The surface this nanobody covers is formed mainly by two helical stretches and a short loop of its target, a cyanobacterial transposase DDE domain of the IS204/IS1001/IS1096/IS1165 family. It combines a nonpolar patch with a polar, largely acidic border. All structures and changes in binding described here are a computational model's predictions, not observations.

Target sequence: MLEQIEEVSIDLWLPYKDLVKELMPSAEVVADRFHVMKQINQELDEQRKAEKRAVEAQRNKKQKAEKEAKLEVLKRSKYSLLKNEKDLTETQKIKLEAIKENFPNLKKMQELKEEFRKIYETSENPTEGMLSISEWLAKSSSVFTKSCQTIRNWFGEIISYFERRTTNGVVEGINNKLKLIKRRGYGFRNFRNFWVRSMLSWHLVC

Starting nanobody, numbered sequentially rather than by an antibody scheme: QVQLQESGGGLVQAGGSLRLSCAASGSSIITLAVGWYRQAPGKQREFVAISLKDMTYYAGSVKGRFTISRDNAKNTVYLQMNSLEPEDTAVYYCNVAKSGKQYWGQGTQVTVSA

The two are predicted to dock like this:
Amino acid sequence: MLEQIEEVSIDLWLPYKDLVKELMPSAEVVADRFHVMKQINQELDEQRKAEKRAVEAQRNKKQKAEKEAKLEVLKRSKYSLLKNEKDLTETQKIKLEAIKENFPNLKKMQELKEEFRKIYETSENPTEGMLSISEWLAKSSSVFTKSCQTIRNWFGEIISYFERRTTNGVVEGINNKLKLIKRRGYGFRNFRNFWVRSMLSWHLVC
Amino acid sequence: QVQLQESGGGLVQAGGSLRLSCAASGSSIITLAVGWYRQAPGKQREFVAISLKDMTYYAGSVKGRFTISRDNAKNTVYLQMNSLEPEDTAVYYCNVAKSGKQYWGQGTQVTVSA
Repeated sequence: MLEQIEEVSIDLWLPYKDLVKELMPSAEVVADRFHVMKQINQELDEQRKAEKRAVEAQRNKKQKAEKEAKLEVLKRSKYSLLKNEKDLTETQKIKLEAIKENFPNLKKMQELKEEFRKIYETSENPTEGMLSISEWLAKSSSVFTKSCQTIRNWFGEIISYFERRTTNGVVEGINNKLKLIKRRGYGFRNFRNFWVRSMLSWHLVC
Repeated sequence: QVQLQESGGGLVQAGGSLRLSCAASGSSIITLAVGWYRQAPGKQREFVAISLKDMTYYAGSVKGRFTISRDNAKNTVYLQMNSLEPEDTAVYYCNVAKSGKQYWGQGTQVTVSA
């Protein structure tokens, strides 16, 4: 059963990769696109918070009105920066444009985040995906330091998404069960028994 | 406009080797992503290998047996196929990605007999 599985989509945690290779040696490991985008969004949100703290730390009385205006722009800004641009409400679009006018680094990062999402949505095969992600890394290395490191470490597994472009609820369930094994210290024997029972209860992605 | 011509296909016994070539014209491939794909009868075209500069990536089924390489002076990409198996039988296609566009060759037949 496990030897017949051709593809497994996993969270970006190295012991999951090692466990999958041991249990399903024929399976190709695919980095879950949701978790890659989550990493990028987390780093953008970290920068948003850092920009807010930098504005709050300003003490120059000549800049008081500018300080207050910039803080007002950042007020309730999280969703305007992090949501897919196509899903923004009109109010959120107006907020996003104000953020871009006042915070050049957030502008660059938000635009790069949208560019990476479009790579997932539009690349037709691994060849196109590899080119697009490599170009994105070159543009993004100065502002997405953590995300670029993660993408480089998992580059092959990220590119594997473009072979089939599949996302599967069963695969996400497997990732959740791997997290449970990690948290509880369950041995390989317990995981093997759990895995066989789970495979009997859903169709294989082959 | 990039044009691609594959060559080097043929009939080989299981365990044998072949080297495929993909000659490009109309643009240099030095900065481009170049890939090999294959399509067996009745199946969908599947990924085999890609190269971009010094980076390479292989499908799991061919890893360790196939090697992609380049000769930039000849504007040519190669696929060295070792330890061939009957399931490697397919038409092999070269492709190139350039700035939002992809280009494909017409393919070369590889047949691996038992």

On the target, the loop bearing Glu124 and Asn125 leads into a helix that presents Pro126, Thr127, Glu128, Met130 and Leu131. The other helical stretch runs from Phe155 to Arg164. The binder meets the first helix with all three CDRs and with framework residues Tyr37 and Phe47, while CDR2 and Phe47 also reach the second. Each variant is made from the working design, the best so far, and compared with it.

## Variant 1: G35N/Q102L

The binder's Gly35, in CDR1, only grazes target Thr127, while its Gln102, in CDR3, hydrogen-bonds to target Asn125 and Glu128 and rests against the latter. The predicted verdict on G35N/Q102L is much weaker binding, and the starting design stays.

The variant has no reliable placement on the target. Leucine cannot make glutamine's hydrogen bonds, and asparagine adds bulk where there was no side chain. Either mutation could be responsible.

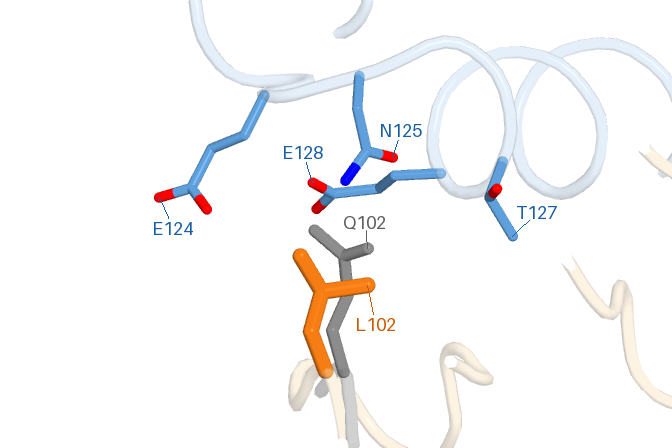
Q102L laid onto the earlier design's pose near target Glu124, Asn125, Thr127 and Glu128, with the old side chain gray, the new one orange and target residues blue. Here and below, any dashes link polar atoms that lie close in one sampled model; the text follows the consensus of the predictions, so the two can differ.

## Variant 2: Y57L

Tyr57, in the binder's CDR2, lies against target Gly156 and Ile159 and hydrogen-bonds to Ser160 and Glu163. Predicted affinity following Y57L is lower, so tyrosine remains.

The model settles on no dependable pose. Leucine is shorter and has no hydroxyl, and the loss of those polar links may explain the decline in this background.

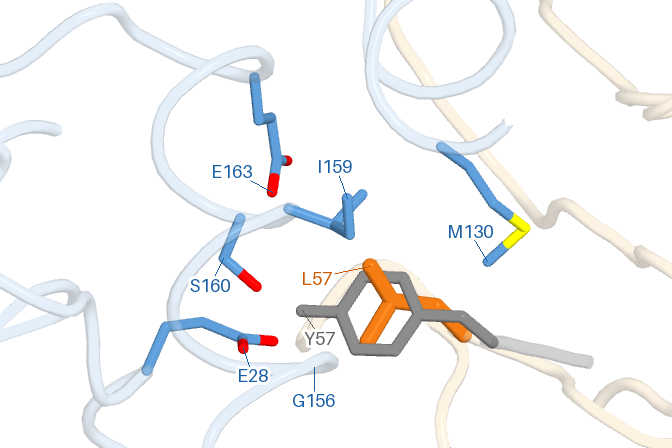
Y57L with target Glu28, Met130, Gly156, Ile159, Ser160 and Glu163.

## Variant 3: L52I

The binder's Leu52, also in CDR2, sits on the target's nonpolar Met130 and Leu131. For binding, L52I is predicted to be very harmful, and it is dropped.

How the variant would dock is uncertain. Isoleucine matches leucine in size and hydrophobicity but branches closer to the backbone, which suggests that this position depends on side-chain shape.

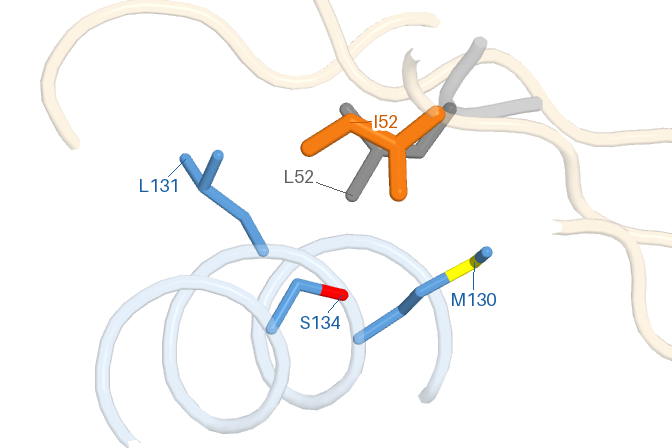
L52I beside target Met130, Leu131 and Ser134.

## Variant 4: A97L

Ala97, in the binder's CDR3, sets its methyl group against target Thr127 and Leu131. The model judges the A97L variant strongly detrimental, and alanine stays.

No convincing complex emerges. Leucine would suit a nonpolar neighbor chemically, so the likelier difficulty is a lack of room against the helix.

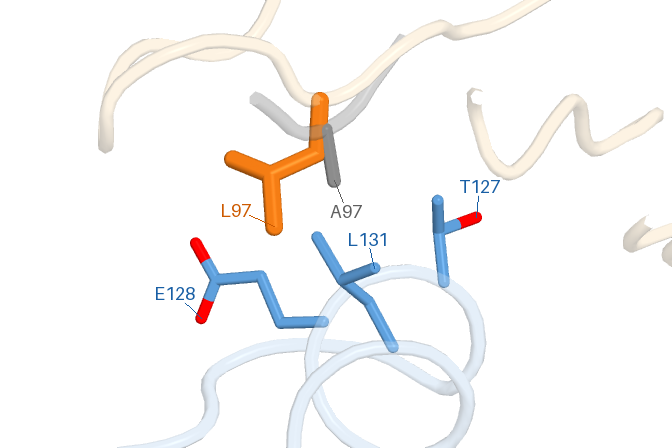
A97L next to target Thr127, Glu128 and Leu131.

## Variant 5: S51D

The binder's Ser51, in CDR2, has only marginal contact with target Met130. The computed verdict on S51D is worsened binding, and the working design is unchanged.

The pose becomes uncertain, which so slight a contact does not explain. A negative charge here might disturb the loop that positions the binder's Ile50 and Leu52.

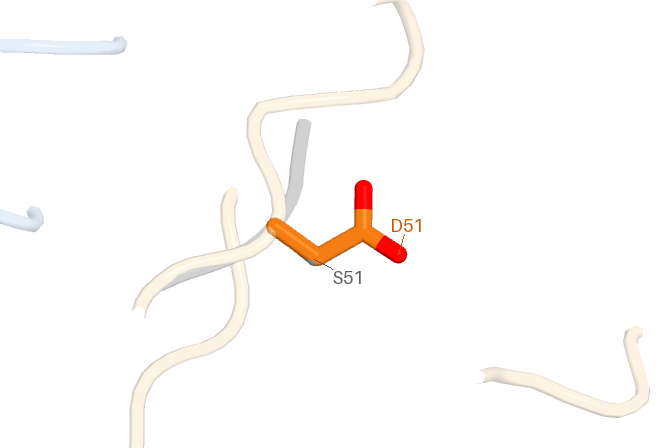
S51D laid onto the earlier design's pose, with no target residue close enough to draw.

## Variant 6: G100F

Gly100, in the binder's CDR3, makes no lasting contact with the target. Modelled affinity following G100F is higher, and this variant becomes the working design.

Phe100 makes no lasting contact either, so its contacts do not account for the gain. Replacing a flexible glycine may restrict CDR3 in a way that helps neighboring residues meet the target.

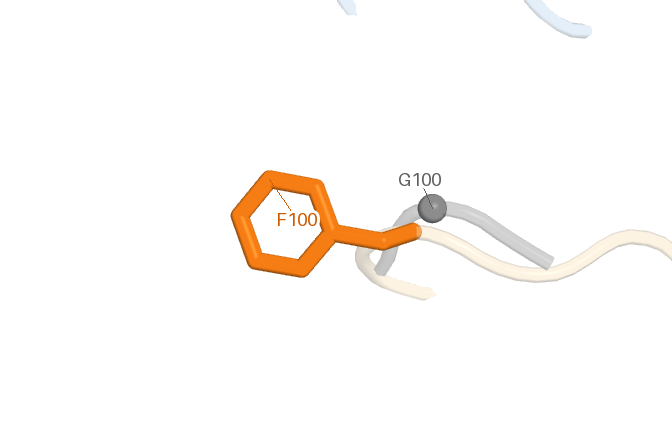
G100F, with no target residue near enough to be shown.

## Variant 7: Y57L/Q102N

In the current working design, the binder's Tyr57 rests on target Met130, Phe155 and Gly156, without its earlier hydrogen bonds. The binder's Gln102 still bonds to target Asn125 and Glu128. For binding, Y57L/Q102N is predicted to be beneficial, and both mutations are carried forward.

Leu57 lies against target Gly156 and Ile159, while Asn102 keeps glutamine's partners and adds a hydrogen bond to Glu124. The backbone of binder Phe47 gains a bond to target Glu163, binder Ala97 trades target Leu131 for Glu128, and binder Met55 loses its packing against target Met130.

The shorter amide may fit the target's loop better, and Y57L may cost less now that tyrosine has no hydrogen bonds to give up. This variant alone cannot divide the credit.

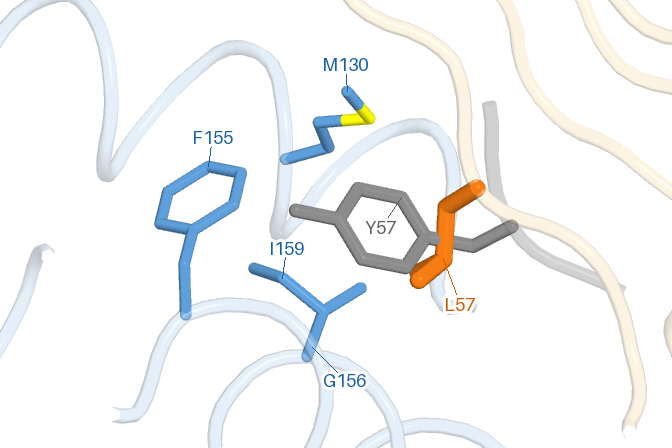
Y57L among target Met130, Phe155, Gly156 and Ile159.

## Variant 8: M55W/N95H

The binder's Met55, in CDR2, now just brushes target Met130, Ser134 and Phe155. Its Asn95, in CDR3, both presses against target Thr127 and hydrogen-bonds to it. The M55W/N95H variant is assessed as highly detrimental to predicted binding, and neither mutation is kept.

Trp55 settles against target Ser134, Leu137 and Phe155, and His95 preserves both kinds of contact with Thr127. The contacts therefore offer no clear cause. Either larger side chain might strain the fit, and fuller packing evidently does not guarantee a better prediction.

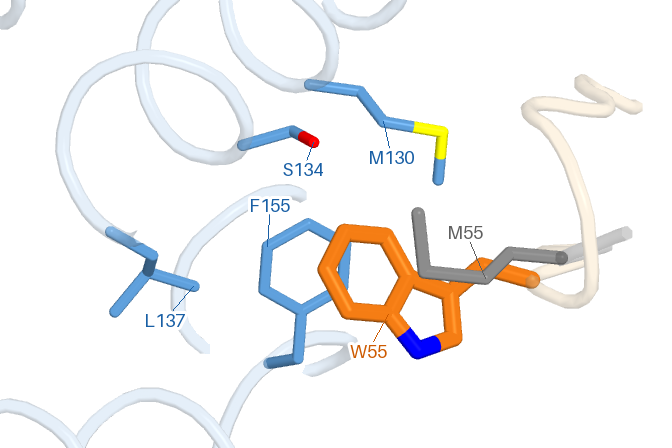
M55W with target Met130, Ser134, Leu137 and Phe155.

## Variant 9: A97E

The binder's Ala97 now touches target Thr127 and Glu128. The predicted verdict on A97E is a steep loss of binding, so alanine is retained.

The model cannot place this variant with confidence. Glutamate would bring a negative charge close to target Glu128, but uncharged leucine also fares badly here, making excess size the simplest shared explanation.

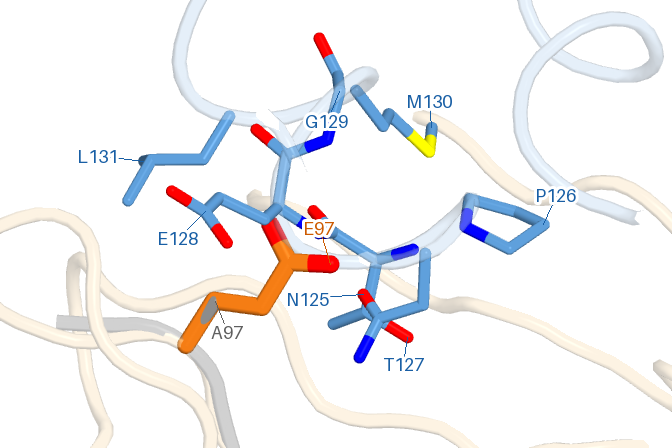
A97E laid onto the earlier design's pose, beside the target stretch from Asn125 to Leu131.

## Variant 10: N102Q

The binder's Asn102 hydrogen-bonds to target Glu124, Asn125 and Glu128, and N102Q restores the original residue. Computed affinity following this mutation is lower, and asparagine stays.

Gln102 bonds to Asn125 and Glu128 and leans on the latter, but misses Glu124. Binder Tyr37 picks up a hydrogen bond to target Asn125, while binder Ala97 loses its hold on Glu128. Because Leu57 and Phe100 remain in the binder, this comparison isolates an advantage for asparagine, probably through its better fit to the loop. It does not establish any benefit from Leu57.

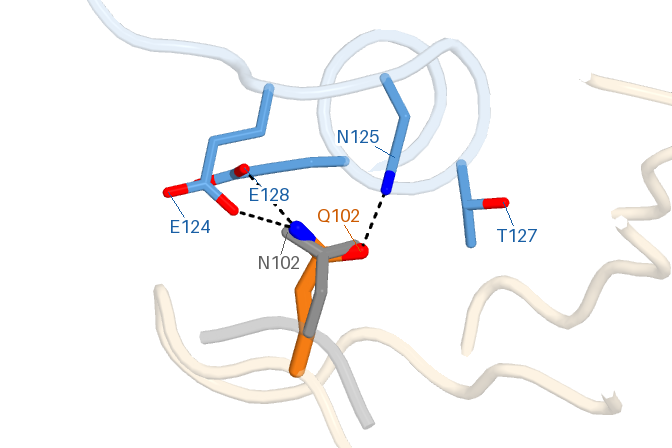
N102Q facing target Glu124, Asn125, Thr127 and Glu128.

## Variant 11: A59P

Ala59, at the end of the binder's CDR2, makes glancing contact with Glu28 on a strand of the target. For binding, A59P is expected to be beneficial, and it joins the working design.

Pro59 is just as loosely associated with Glu28. The new contacts appear in the binder's framework, where Gln44 meets target Arg164 and the backbone of Arg45 hydrogen-bonds to that same residue. Proline restricts the backbone and may favor a slightly different seating, so the effect is probably indirect.

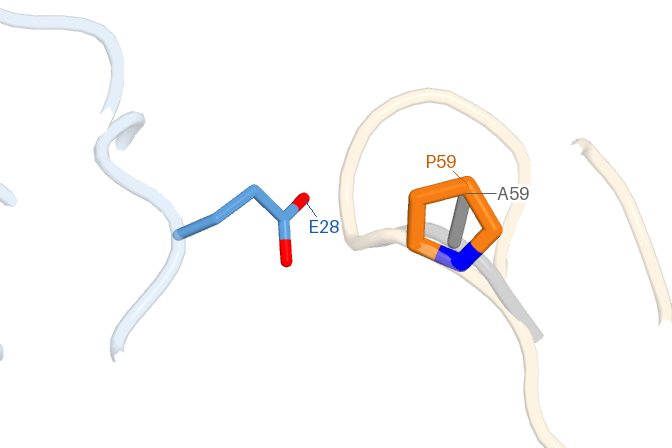
A59P near target Glu28.

## Variant 12: N102H

The next mutation again replaces binder Asn102, the hydrogen-bonding partner of target Glu124, Asn125 and Glu128. The model rates the N102H variant as severely detrimental, and it is discarded.

No trustworthy pose is found. Histidine can form hydrogen bonds, but its rigid, bulkier ring probably cannot present them in the geometry available to an amide.

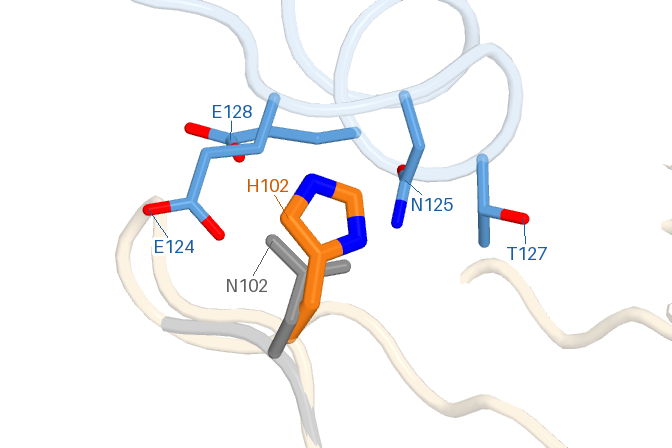
N102H laid onto the earlier design's pose, with target Glu124, Asn125, Thr127 and Glu128.

## Variant 13: N95Y

The binder's Asn95 remains in close, hydrogen-bonded contact with target Thr127. The modelled verdict on N95Y is greatly worsened binding, and the working design stands.

The complex loses its well-defined arrangement. Tyrosine carries its polar group far from the backbone on a large ring, which may crowd Thr127. A preference for a small residue also fits the N95H result, although M55W clouds that comparison.

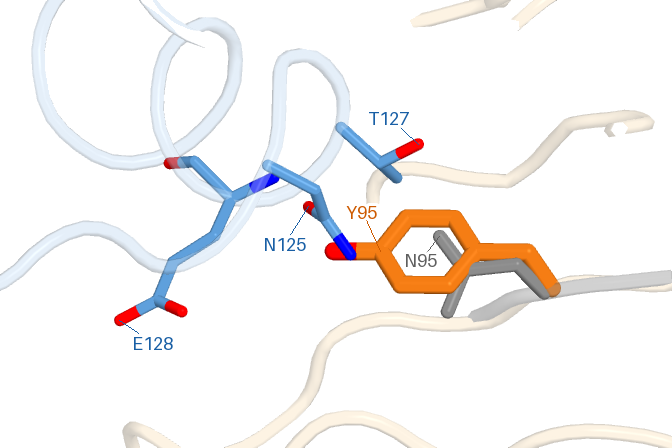
N95Y laid onto the earlier design's pose, near target Asn125, Thr127 and Glu128.

## Variant 14: T31N

Thr31, in the binder's CDR1, only skims target Leu131. Predicted affinity following T31N is essentially unchanged, and threonine is kept.

Asn31 has the same faint contact. Exchanging one small polar residue for another probably matters little at the edge of the interface.

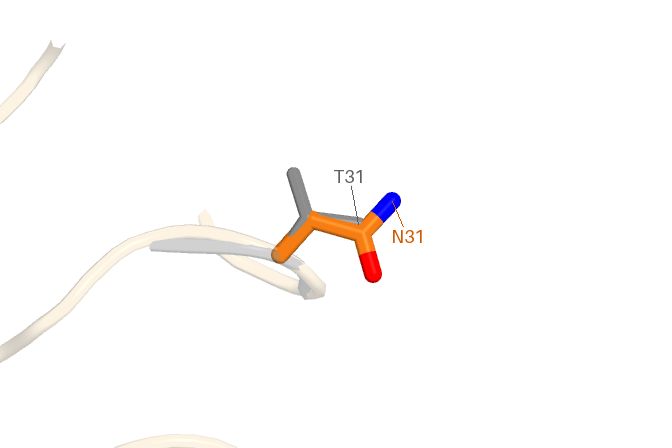
T31N, with no target residue within drawing range.

## Variant 15: I50L/S51T

The binder's Ile50, in CDR2, covers target Pro126, Thr127 and Met130, while the adjacent Ser51 scarcely reaches Met130. For binding, I50L/S51T is predicted to be about neutral, and the pair is not adopted.

Leu50 and Thr51 reproduce the old contacts. Binder Met55 and Leu57 also gain packing against target Met130, and Leu57 against Phe155, without a net benefit. Both mutations preserve the original chemistry, which probably explains why they are tolerated together.

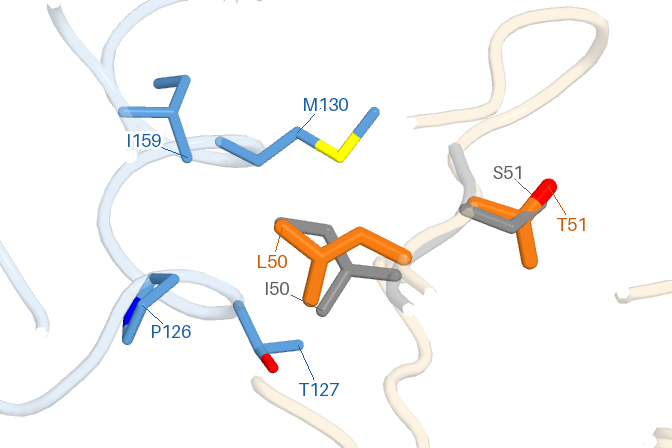
I50L/S51T with target Pro126, Thr127, Met130 and Ile159.

## Variant 16: L52P

The binder's Leu52 still lies across target Met130 and Leu131. The L52P variant is computed to be strongly detrimental, so leucine remains.

The prediction yields no firm binding mode. Proline lacks leucine's reach and may bend the loop. Like isoleucine, it is nonpolar but probably the wrong shape for this patch.

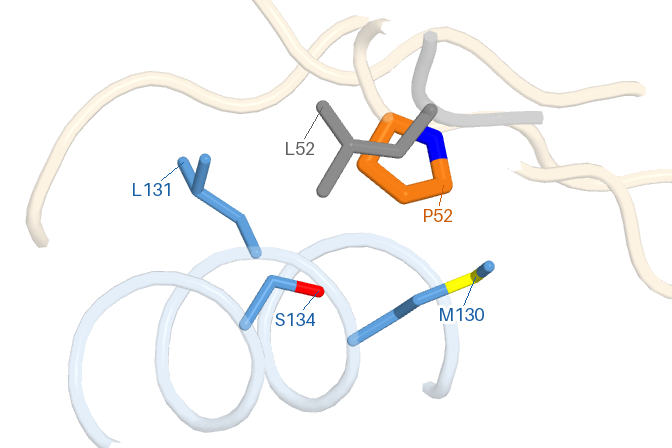
L52P beside target Met130, Leu131 and Ser134.

## Variant 17: I50A

This mutation trims binder Ile50, which spans target Pro126, Thr127 and Met130, to a methyl group. The predicted verdict on I50A is roughly steady binding, and isoleucine stays.

Ala50 touches only Met130. Binder Tyr37 gains a hydrogen bond to target Asn125, while the framework loses its contacts with target Arg164 and the backbone bond from binder Phe47 to target Glu163. The new bond may compensate, or the lost contacts may contribute little. That also cautions against attributing the A59P gain to Arg164.

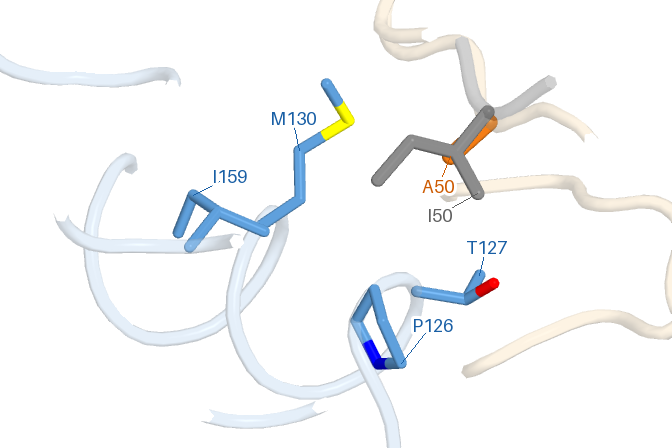
I50A with target Pro126, Thr127, Met130 and Ile159.

## Variant 18: L52H/P59D

In the binder, Leu52 contacts target Met130 and Leu131, and Pro59 lies lightly against target Glu28. Expected affinity following L52H/P59D is far lower, and both mutations are set aside.

The variant's position on the target is unresolved. Histidine brings a polar ring to a nonpolar patch, while aspartate removes proline's constraint and puts a negative charge near Glu28. Their effects cannot be separated.

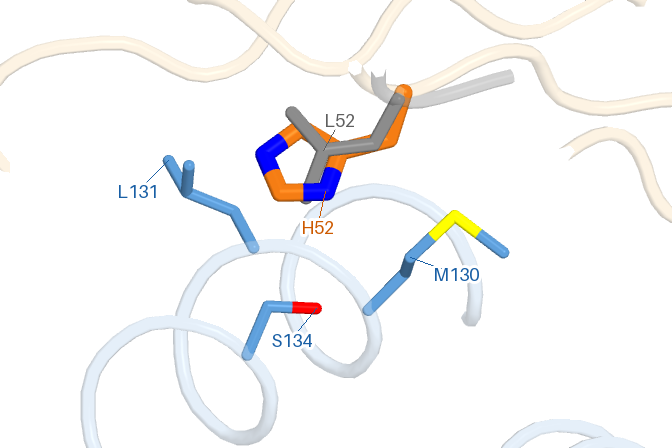
L52H laid onto the earlier design's pose, near target Met130, Leu131 and Ser134.

## The resulting design

The best design is variant 11, which carries Y57L/A59P/G100F/Q102N. It is predicted to bind far better than the starting nanobody, with a confidently modelled interface.

Final sequence: QVQLQESGGGLVQAGGSLRLSCAASGSSIITLAVGWYRQAPGKQREFVAISLKDMTLYPGSVKGRFTISRDNAKNTVYLQMNSLEPEDTAVYYCNVAKSFKNYWGQGTQVTVSA

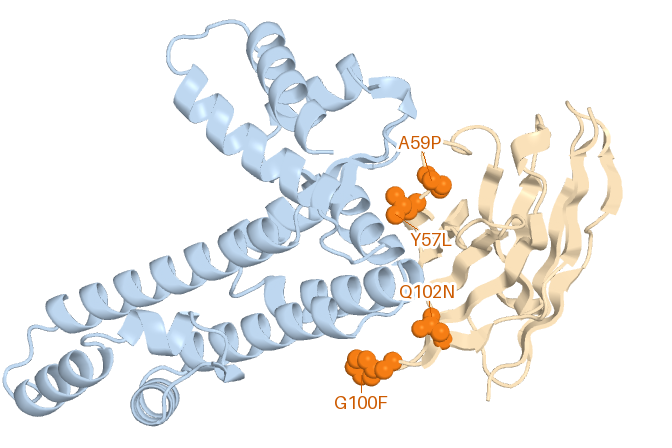
The whole final complex, with the target pale blue, the binder pale orange and the side chains that differ from the start as orange spheres.

The predictions favor a close fit around target Thr127 and the residues flanking it. The binder's Tyr37 and Asn95 hydrogen-bond to this threonine, and its Ala33 and Ala97 rest against it. Binder position 97 appears to need a small side chain, and position 95 a compact polar one. At position 102, asparagine is the best residue tried, linking to target Glu124, Asn125 and Glu128. Over target Met130 and Leu131, the preference is specifically for leucine at binder position 52.

The surrounding contacts are less clearly decisive. Binder Phe47 lies on target Pro126 and Glu163, Met55 on Phe155, and Leu57 on Gly156 and Ile159, while the backbone of binder Gly60 bonds to target Glu28. None is shown to be essential, and binder positions 31 and 50 tolerate the changes tried. Pro59 and Phe100 improve predicted binding with little or no direct contact, perhaps by shaping the binder's loops.

The predictions argue against enlarging binder residues 95 and 97, replacing the amide at 102 with a histidine ring, reshaping Leu52, or placing an acidic residue at 51 or 97. On this surface they favor small, well-placed polar groups and closely matched nonpolar shapes over added bulk at the center.